# Reading a minibinder's interface with a nucleotidyltransferase domain-containing protein

The target is a nucleotidyltransferase domain-containing protein from Eubacteriales, possibly a single domain of it: MEKIIEYIKQKYNPLSIILYGSYANGTNNLNSDFDALVISYDHEQFHDTSFVNDIQLDVFVYPASYFDGEFDCNNFIQIFDGKIIVDNEERGKTLQMKVLSYLQNRPQKQKQKWMQMSIGASRCLHE

The starting binder has 63 residues: QIERLIAEARREYYRKRGELQNELAEALRNSPPEEWKRIKENYYRAKEALRRELRAAERRIRQ

This is the structural model for those sequences.
């Protein structure tokens, strides 16, 4: 894992790295993809499926500016319980909180039972 | 020709993966938090199955 993190740091100049899937919860095996979301200071949107250190990557890279505008939280729901391993300026934490708020914004009856977290200044669009 | 067939298989994989991601979002939003672990596990199991299908298709194409 550490060699993959170094690869990401060198290639994508990350503000944040959020792990999810089996590597985030320690259930990974020889056939597991390395699943991550990378928020980059400046790298264009990219899906890295390279083979690094004998591990298949499944890494989505987004420029930080992508998240400054309106975006579809459905594309990021997998990070709701992700492990944040790099987080400059709390950009990863902010995105994760928006995703959690999006998921917790339920029908009226359900909403009252599960609303326990502060919602950030802005909400994701879910159109 | 081999490159084209691989590209087609990958496009289909990404299409199906997008469908799984939409289903995950809908399932999480319509379920209480105590069910989220189960829903997440089902999603990852399905995603791994799609990856295996892609790998199998790529092997057949390169045969």
């Amino acid at each position: 894992m550490e060699k993959i993190i170094e690869y990401i740091k060198q290639k994508y100049n990350p503000l944040s790295i959020i792990l999810y899937g089996s590597y985030a919860n320690g259930t990974n095996n020889l056939n597991s993809d390395f699943d991550a979301l990378v928020i980059s200071y400046d790298h264009e949107q990219f899906h890295d499926t390279s083979f690094v250190n004998d591990i298949q990557l499944d890494v989505f890279v987004y420029p930080a500016s992508y998240f400054d505008g309106e975006f579809d939280c459905n594309n990021f729901i997998q990070i709701f319980d992700g492990k944040i391993i790099v987080d400059n300026e709390e950009r990863g934490k902010t995105l994760q909180m928006k995703v959690l708020s999006y998921l917790q914004n339920r029908p009226q009856k359900q909403k009252q039972k599960w609303m326990q977290m502060s919602i950030g200044a802005s909400r994701c669009l879910h159109e | 020709q081999i490159e084209r067939l691989i590209a087609e298989a990958r496009r289909e994989y990404y299409r199906k993966r997008g469908e799984l991601q939409n289903e995950l979002a809908e399932a999480l939003r319509n379920s209480p938090p105590e069910e989220w672990k189960r829903i997440k596990e089902n999603y990852y199991r399905a995603k791994e199955a799609l990856r295996r299908e892609l790998r199998a298709a790529e092997r057949r194409i390169r045969q």

The site combines an acidic patch (target D33, D35 and D58), a hydrophobic patch (I77, F80 and L103) and the stretch from Y102 to R106. The binder meets it with two helices joined by a short loop. Nothing here is measured in a lab: all structures and outcomes come from computational prediction. Each step compares one binder mutation with the baseline, the best design so far.

## Step 1. Position 21

What does Q to L at position 21, in the first helix, do?

Prediction: The mutation is predicted to be harmless, with no clear gain, so the baseline stays. Q21 hydrogen-bonds to target Q78 and the backbone of N74 and N75, and rests against N75 and I77. Leucine only touches Q78, which suggests those hydrogen bonds are dispensable.

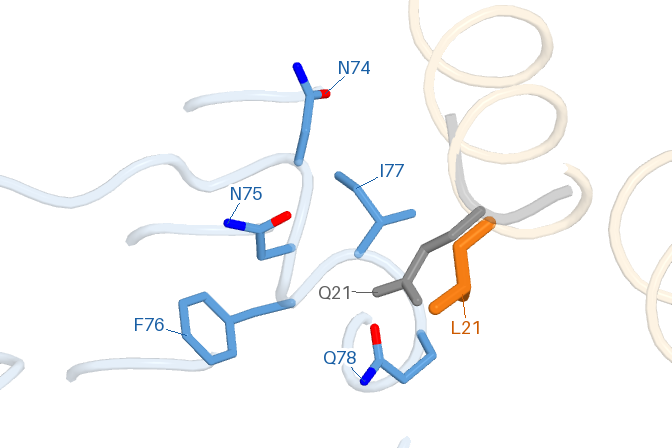
Q to L at position 21 beside target N74, N75, I77 and Q78, with the old side chain gray, the new one orange and the target's residues blue. In every panel, a dashed line is a polar contact in that particular model; the description keeps to bonds found in a majority of the models.

## Step 2. Position 26

How does E to D at position 26, in the first helix, fare?

Prediction: It is computed to be favorable and joins the baseline. Neither acid contacts the target steadily, so any benefit is probably indirect. Elsewhere, binder R17 gains a salt bridge to target D33, and binder E48 and R55 gain hydrogen bonds to target N29 and the L30 backbone, respectively.

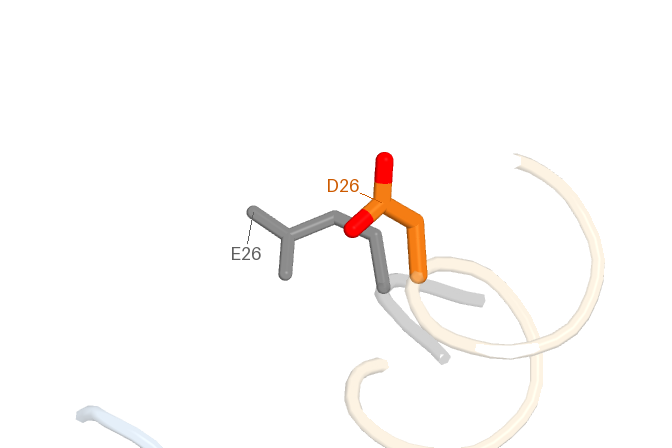
E to D at position 26, with no target residue near enough to draw.

## Step 3. Position 40

What follows from K to R at position 40, in the second helix?

Prediction: Binding is predicted to weaken, and K40 stays. Both side chains lie against target F80 and D81 and form a salt bridge with D81, so the contacts do not explain the loss.

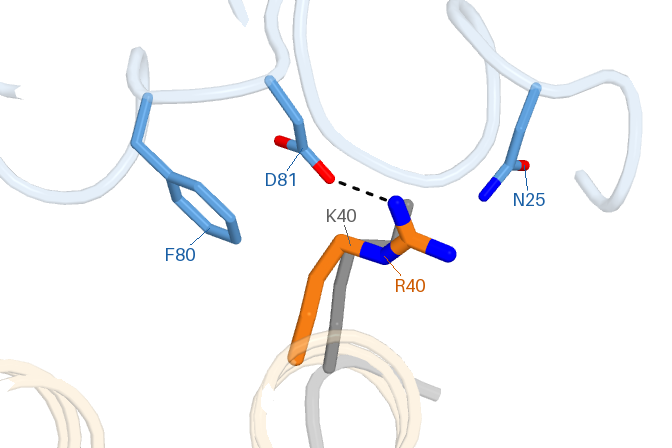
K to R at position 40, with target N25, F80 and D81.

## Step 4. Position 51

What about K to replace R at position 51, in the second helix?

Prediction: R to K is computed to be unfavorable and is dropped. Lysine keeps the salt bridge to target D33 but loses arginine's contact with Q56, while binder R17 and K47 lose their own bridges to D33. Arginine's longer, broader end may help organize this charged cluster.

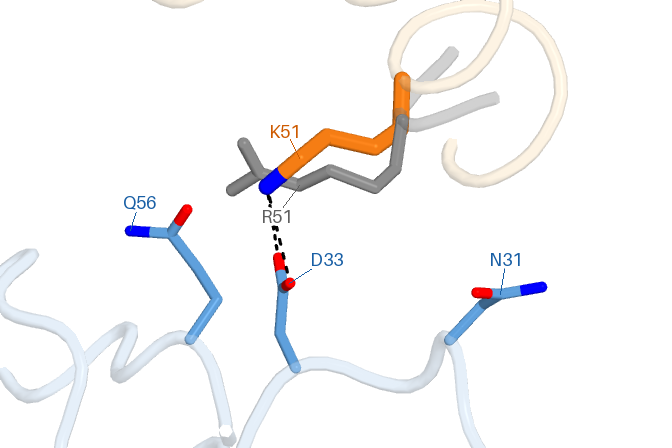
R to K at position 51, with target N31, D33 and Q56.

## Step 5. Position 29

How does R to H at position 29, late in the first helix, turn out?

Prediction: It is predicted to be very harmful, so R29 remains. Arginine lies along target Y102 and L103 and hydrogen-bonds to Y102 and the N105 backbone. Histidine touches Y102 and R106 without those bonds, and the binder shifts position. The shorter side chain probably cannot reach the same partners.

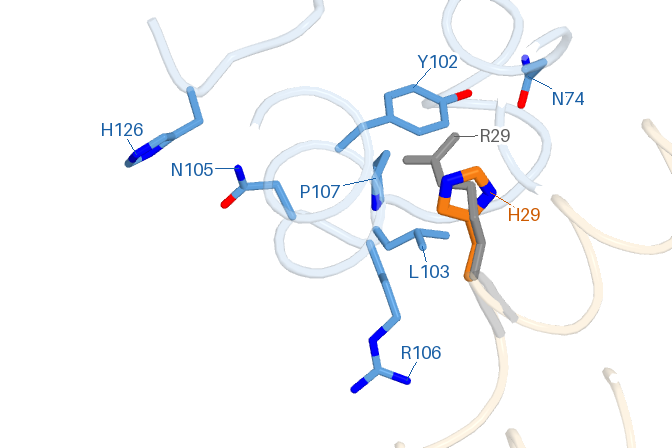
R to H at position 29, with target residues including Y102, L103, N105 and R106.

## Step 6. Position 52

What happens with R to F at position 52, in the second helix?

Prediction: The mutation is predicted to weaken binding greatly and is set aside. R52 rests against target N31, whereas phenylalanine finds no steady partner. Binder R17 also loses its bridge to target D33, and binder R55 its bond to the L30 backbone. An aromatic ring seems poorly suited to this polar loop.

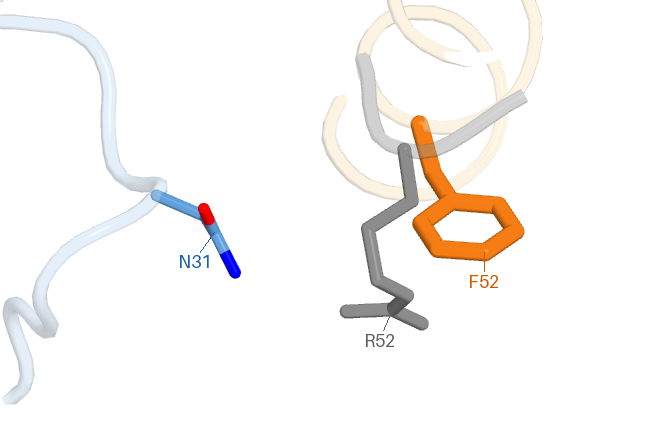
R to F at position 52, with target N31.

## Step 7. Position 33

Where does P to E at position 33, at the start of the binder's second helix, lead?

Prediction: The change is computed to be unfavorable, leaving the baseline as it is. Proline's contact with target R106 gives way to a hydrogen bond with Q104, and binder R17, E48 and R52 lose contacts farther off. Proline's rigidity may help set the angle between the helices.

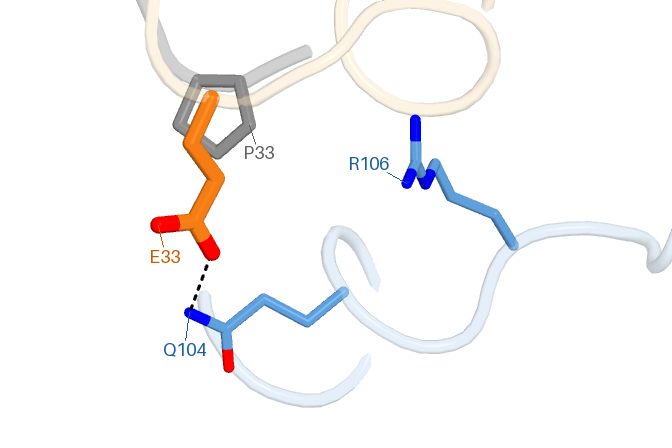
P to E at position 33, with target Q104 and R106.

## Step 8. Position 31

What is the effect of S to N at position 31, in the binder's loop?

Prediction: It is predicted to be harmful, and serine stays. The S31 backbone hydrogen-bonds to target R106, but asparagine makes no steady contact. Since the lost bond comes from the backbone, the side chain may matter through the loop's shape.

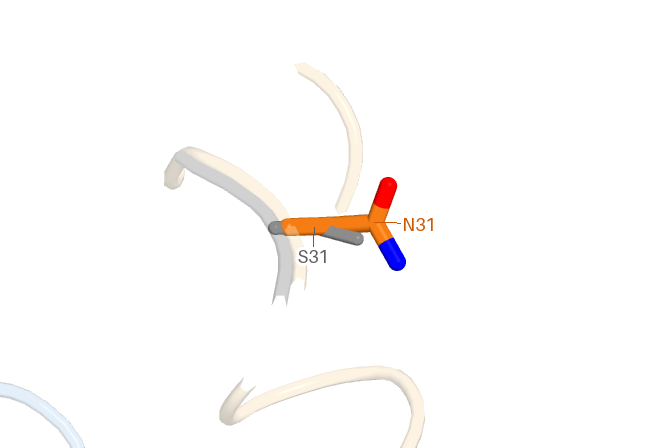
S to N at position 31, with no target residue close enough to appear.

## Step 9. Position 51

How does R to Y at position 51 compare with the baseline?

Prediction: This mutation is computed to be highly unfavorable and is discarded. R51 bridges to target D33 and touches Q56; with tyrosine, the binder cannot be placed reliably, so its contacts are unknown. Together with step 4, this suggests that both arginine's charge and its shape matter.

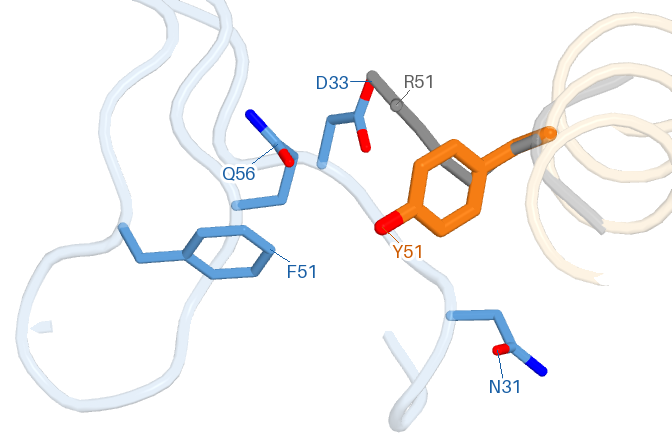
R to Y at position 51, overlaid on the baseline's pose, with target N31, D33, F51 and Q56.

## Step 10. Position 32

What does P to S at position 32, in the loop, bring?

Prediction: Weaker binding is predicted, so proline is retained. Either residue only grazes target R106. Binder Y14, R17 and Y44 gain contacts, but the R17 bridge to target D33 and the contacts of binder E48 and R52 with target N29 and N31 disappear. A looser loop may let the helices settle differently.

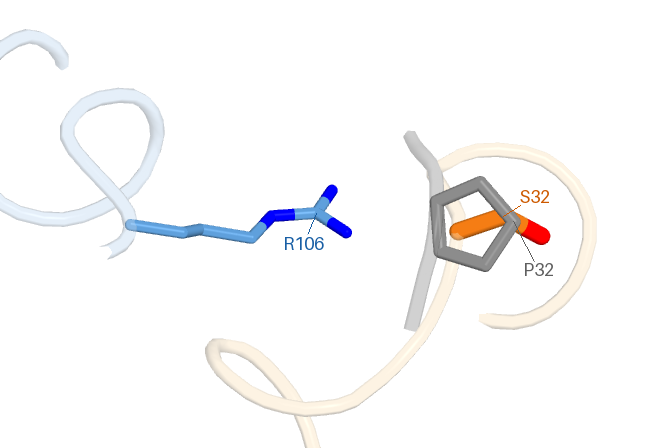
P to S at position 32, with target R106.

## Step 11. Position 14

How does the design respond to Y to F at position 14, in the first helix?

Prediction: The mutation is predicted to be harmful and is not kept. Tyrosine sits against target H47, and phenylalanine adds contacts with T49 and D58. However, binder R17 loses its D33 bridge, and binder Q21 and R29 lose bonds to the target's backbone. Removing the hydroxyl may let the ring reseat at its neighbors' expense.

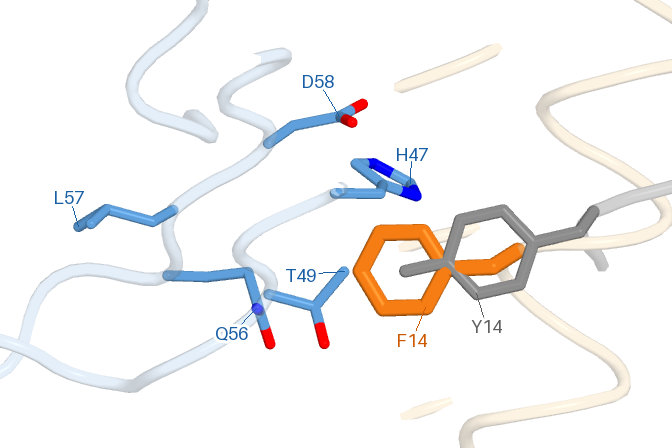
Y to F at position 14, with target residues including H47, T49 and D58.

## Step 12. Position 13

What comes of Y to K at position 13, also in the first helix?

Prediction: It is predicted to weaken binding sharply, and Y13 stays. Tyrosine's hydrogen bond to target D33 becomes a salt bridge, but binder R17 loses its bridge to that residue, and binder Q21 and R55 lose hydrogen bonds. The new lysine may compete with R17 for the same acid.

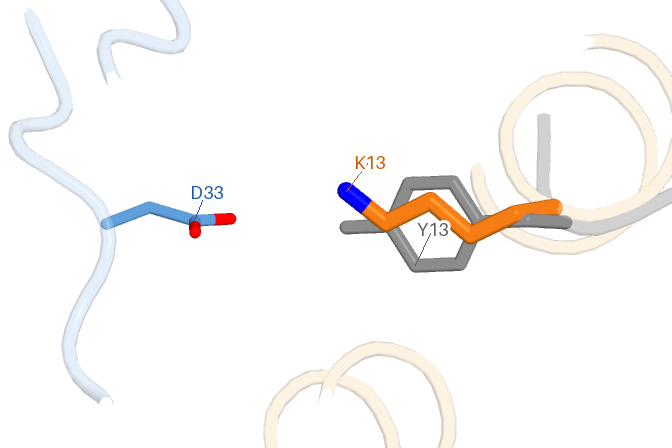
Y to K at position 13, with target D33.

## Step 13. Position 48

What does E to R at position 48, in the second helix, change?

Prediction: The reversal of charge is computed to be unfavorable, so the baseline holds. E48 hydrogen-bonds to target N29 and S32, while arginine contacts nothing steadily. Binder R52 and R55 also let go of that target loop. A hydrogen-bond acceptor appears to suit this spot better.

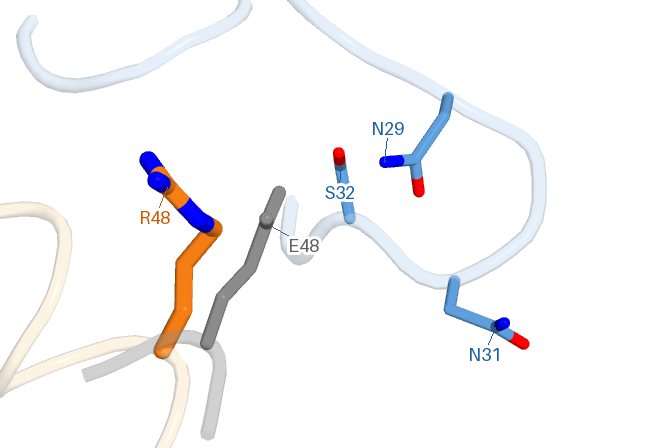
E to R at position 48, with target N29, N31 and S32.

## Step 14. Position 47

How does K to R at position 47, in the second helix, fare?

Prediction: It is predicted to be helpful and is carried forward with D26. Both residues form salt bridges with target D33, D35 and D58, and binder Y14 now also touches target T49. The partners at position 47 are unchanged, but arginine's broad, flat charged group may engage the clustered acids more fully.

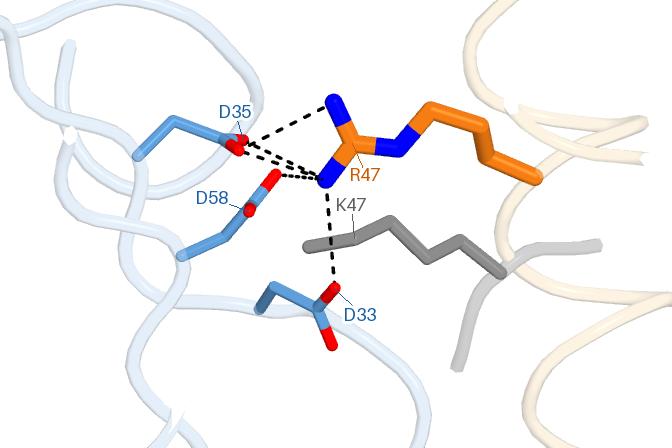
K to R at position 47, with target D33, D35 and D58.

## Step 15. Position 21

What does Q to L at position 21 do on the current baseline?

Prediction: Again it is predicted to be harmless without helping, so Q21 stays. Hydrogen bonds to target Q78 and the N74 backbone give way to packing against N75 and Q78. Binder A25 and Y43 gain contacts while Y13 and E48 lose some, and the exchanges may roughly cancel.

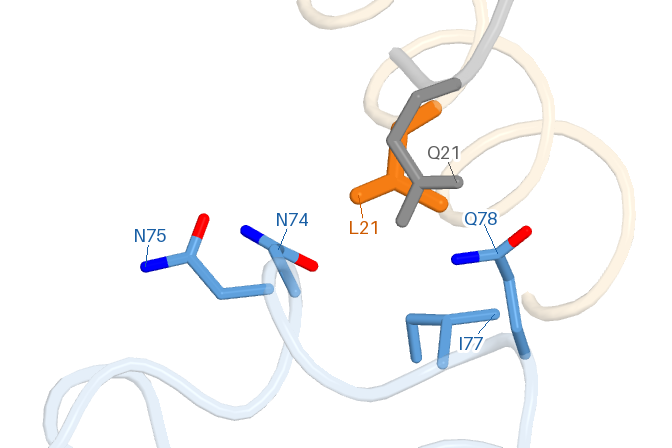
Q to L at position 21, with target N74, N75, I77 and Q78.

## Step 16. Position 20

What follows from L to M at position 20, in the first helix?

Prediction: The mutation is predicted to strengthen binding greatly and enters the baseline. Neither side chain contacts the target steadily, though binder A25 now packs against target I77. Flexible methionine may let the helix settle more snugly, but the contacts do not account for so large an effect.

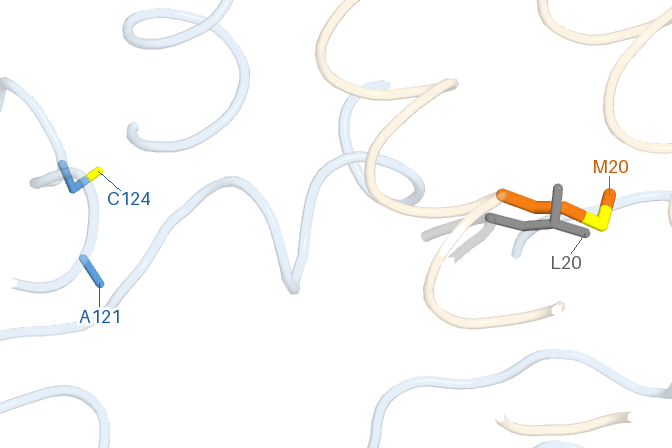
L to M at position 20, with target A121 and C124.

## Step 17. Position 29

How does R to Q at position 29 turn out?

Prediction: It is computed to be strongly unfavorable, and arginine remains. Glutamine keeps the backbone hydrogen bond to target R106 and still touches Y102. It loses the bonds to Y102 and the N105 backbone and the packing against L103 and P107, and the binder shifts. As with histidine, a shorter, largely uncharged side chain seems unable to anchor this end.

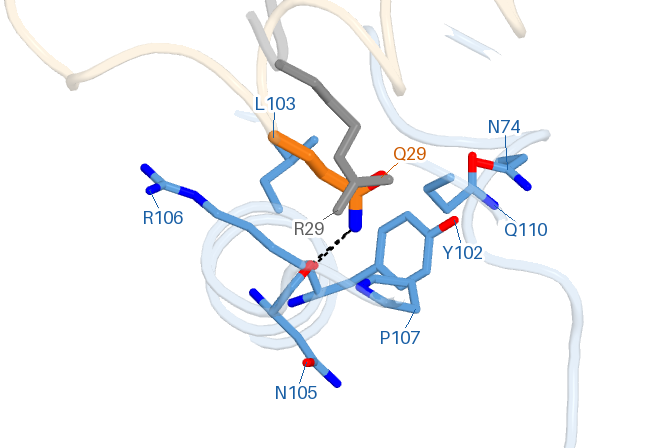
R to Q at position 29, with target residues including Y102, L103, N105, R106 and P107.

## What the predictions favor

The best design combines E to D at position 26, K to R at position 47 and L to M at position 20. It is computed to be far more favorable than the start, with a confidently modelled interface.

Its sequence is: QIERLIAEARREYYRKRGEMQNELADALRNSPPEEWKRIKENYYRAREALRRELRAAERRIRQ

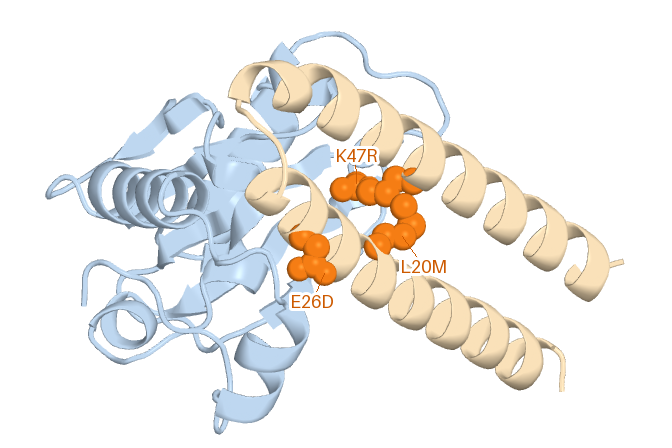
The final complex, with the target pale blue, the binder pale orange and the side chains changed from the start as orange spheres.

At the target's acidic patch, the predictions favor arginines at binder positions 47 and 51, alongside R17. The bridge from R17 to target D33 vanishes in many unfavorable variants, so it looks worth preserving. Nearby, tyrosines are preferred at binder positions 13 and 14, while binder E48, R52 and R55 offer polar partners to the target loop from N29 to S32.

Binder L24, A25, L28 and W36 cover the hydrophobic patch, though none is varied here. Beside them, the predictions favor a long R29 reaching the target's backbone, lysine at position 40 against target D81, and an unchanged S31, P32 and P33. Position 21 accepts glutamine or leucine, and M20 and D26 help without steady target contact.

The predictions argue against shortening R29, placing aromatic rings at positions 51 or 52, and adding positive charge at positions 13 or 48. Even a swap between lysine and arginine needs judging position by position.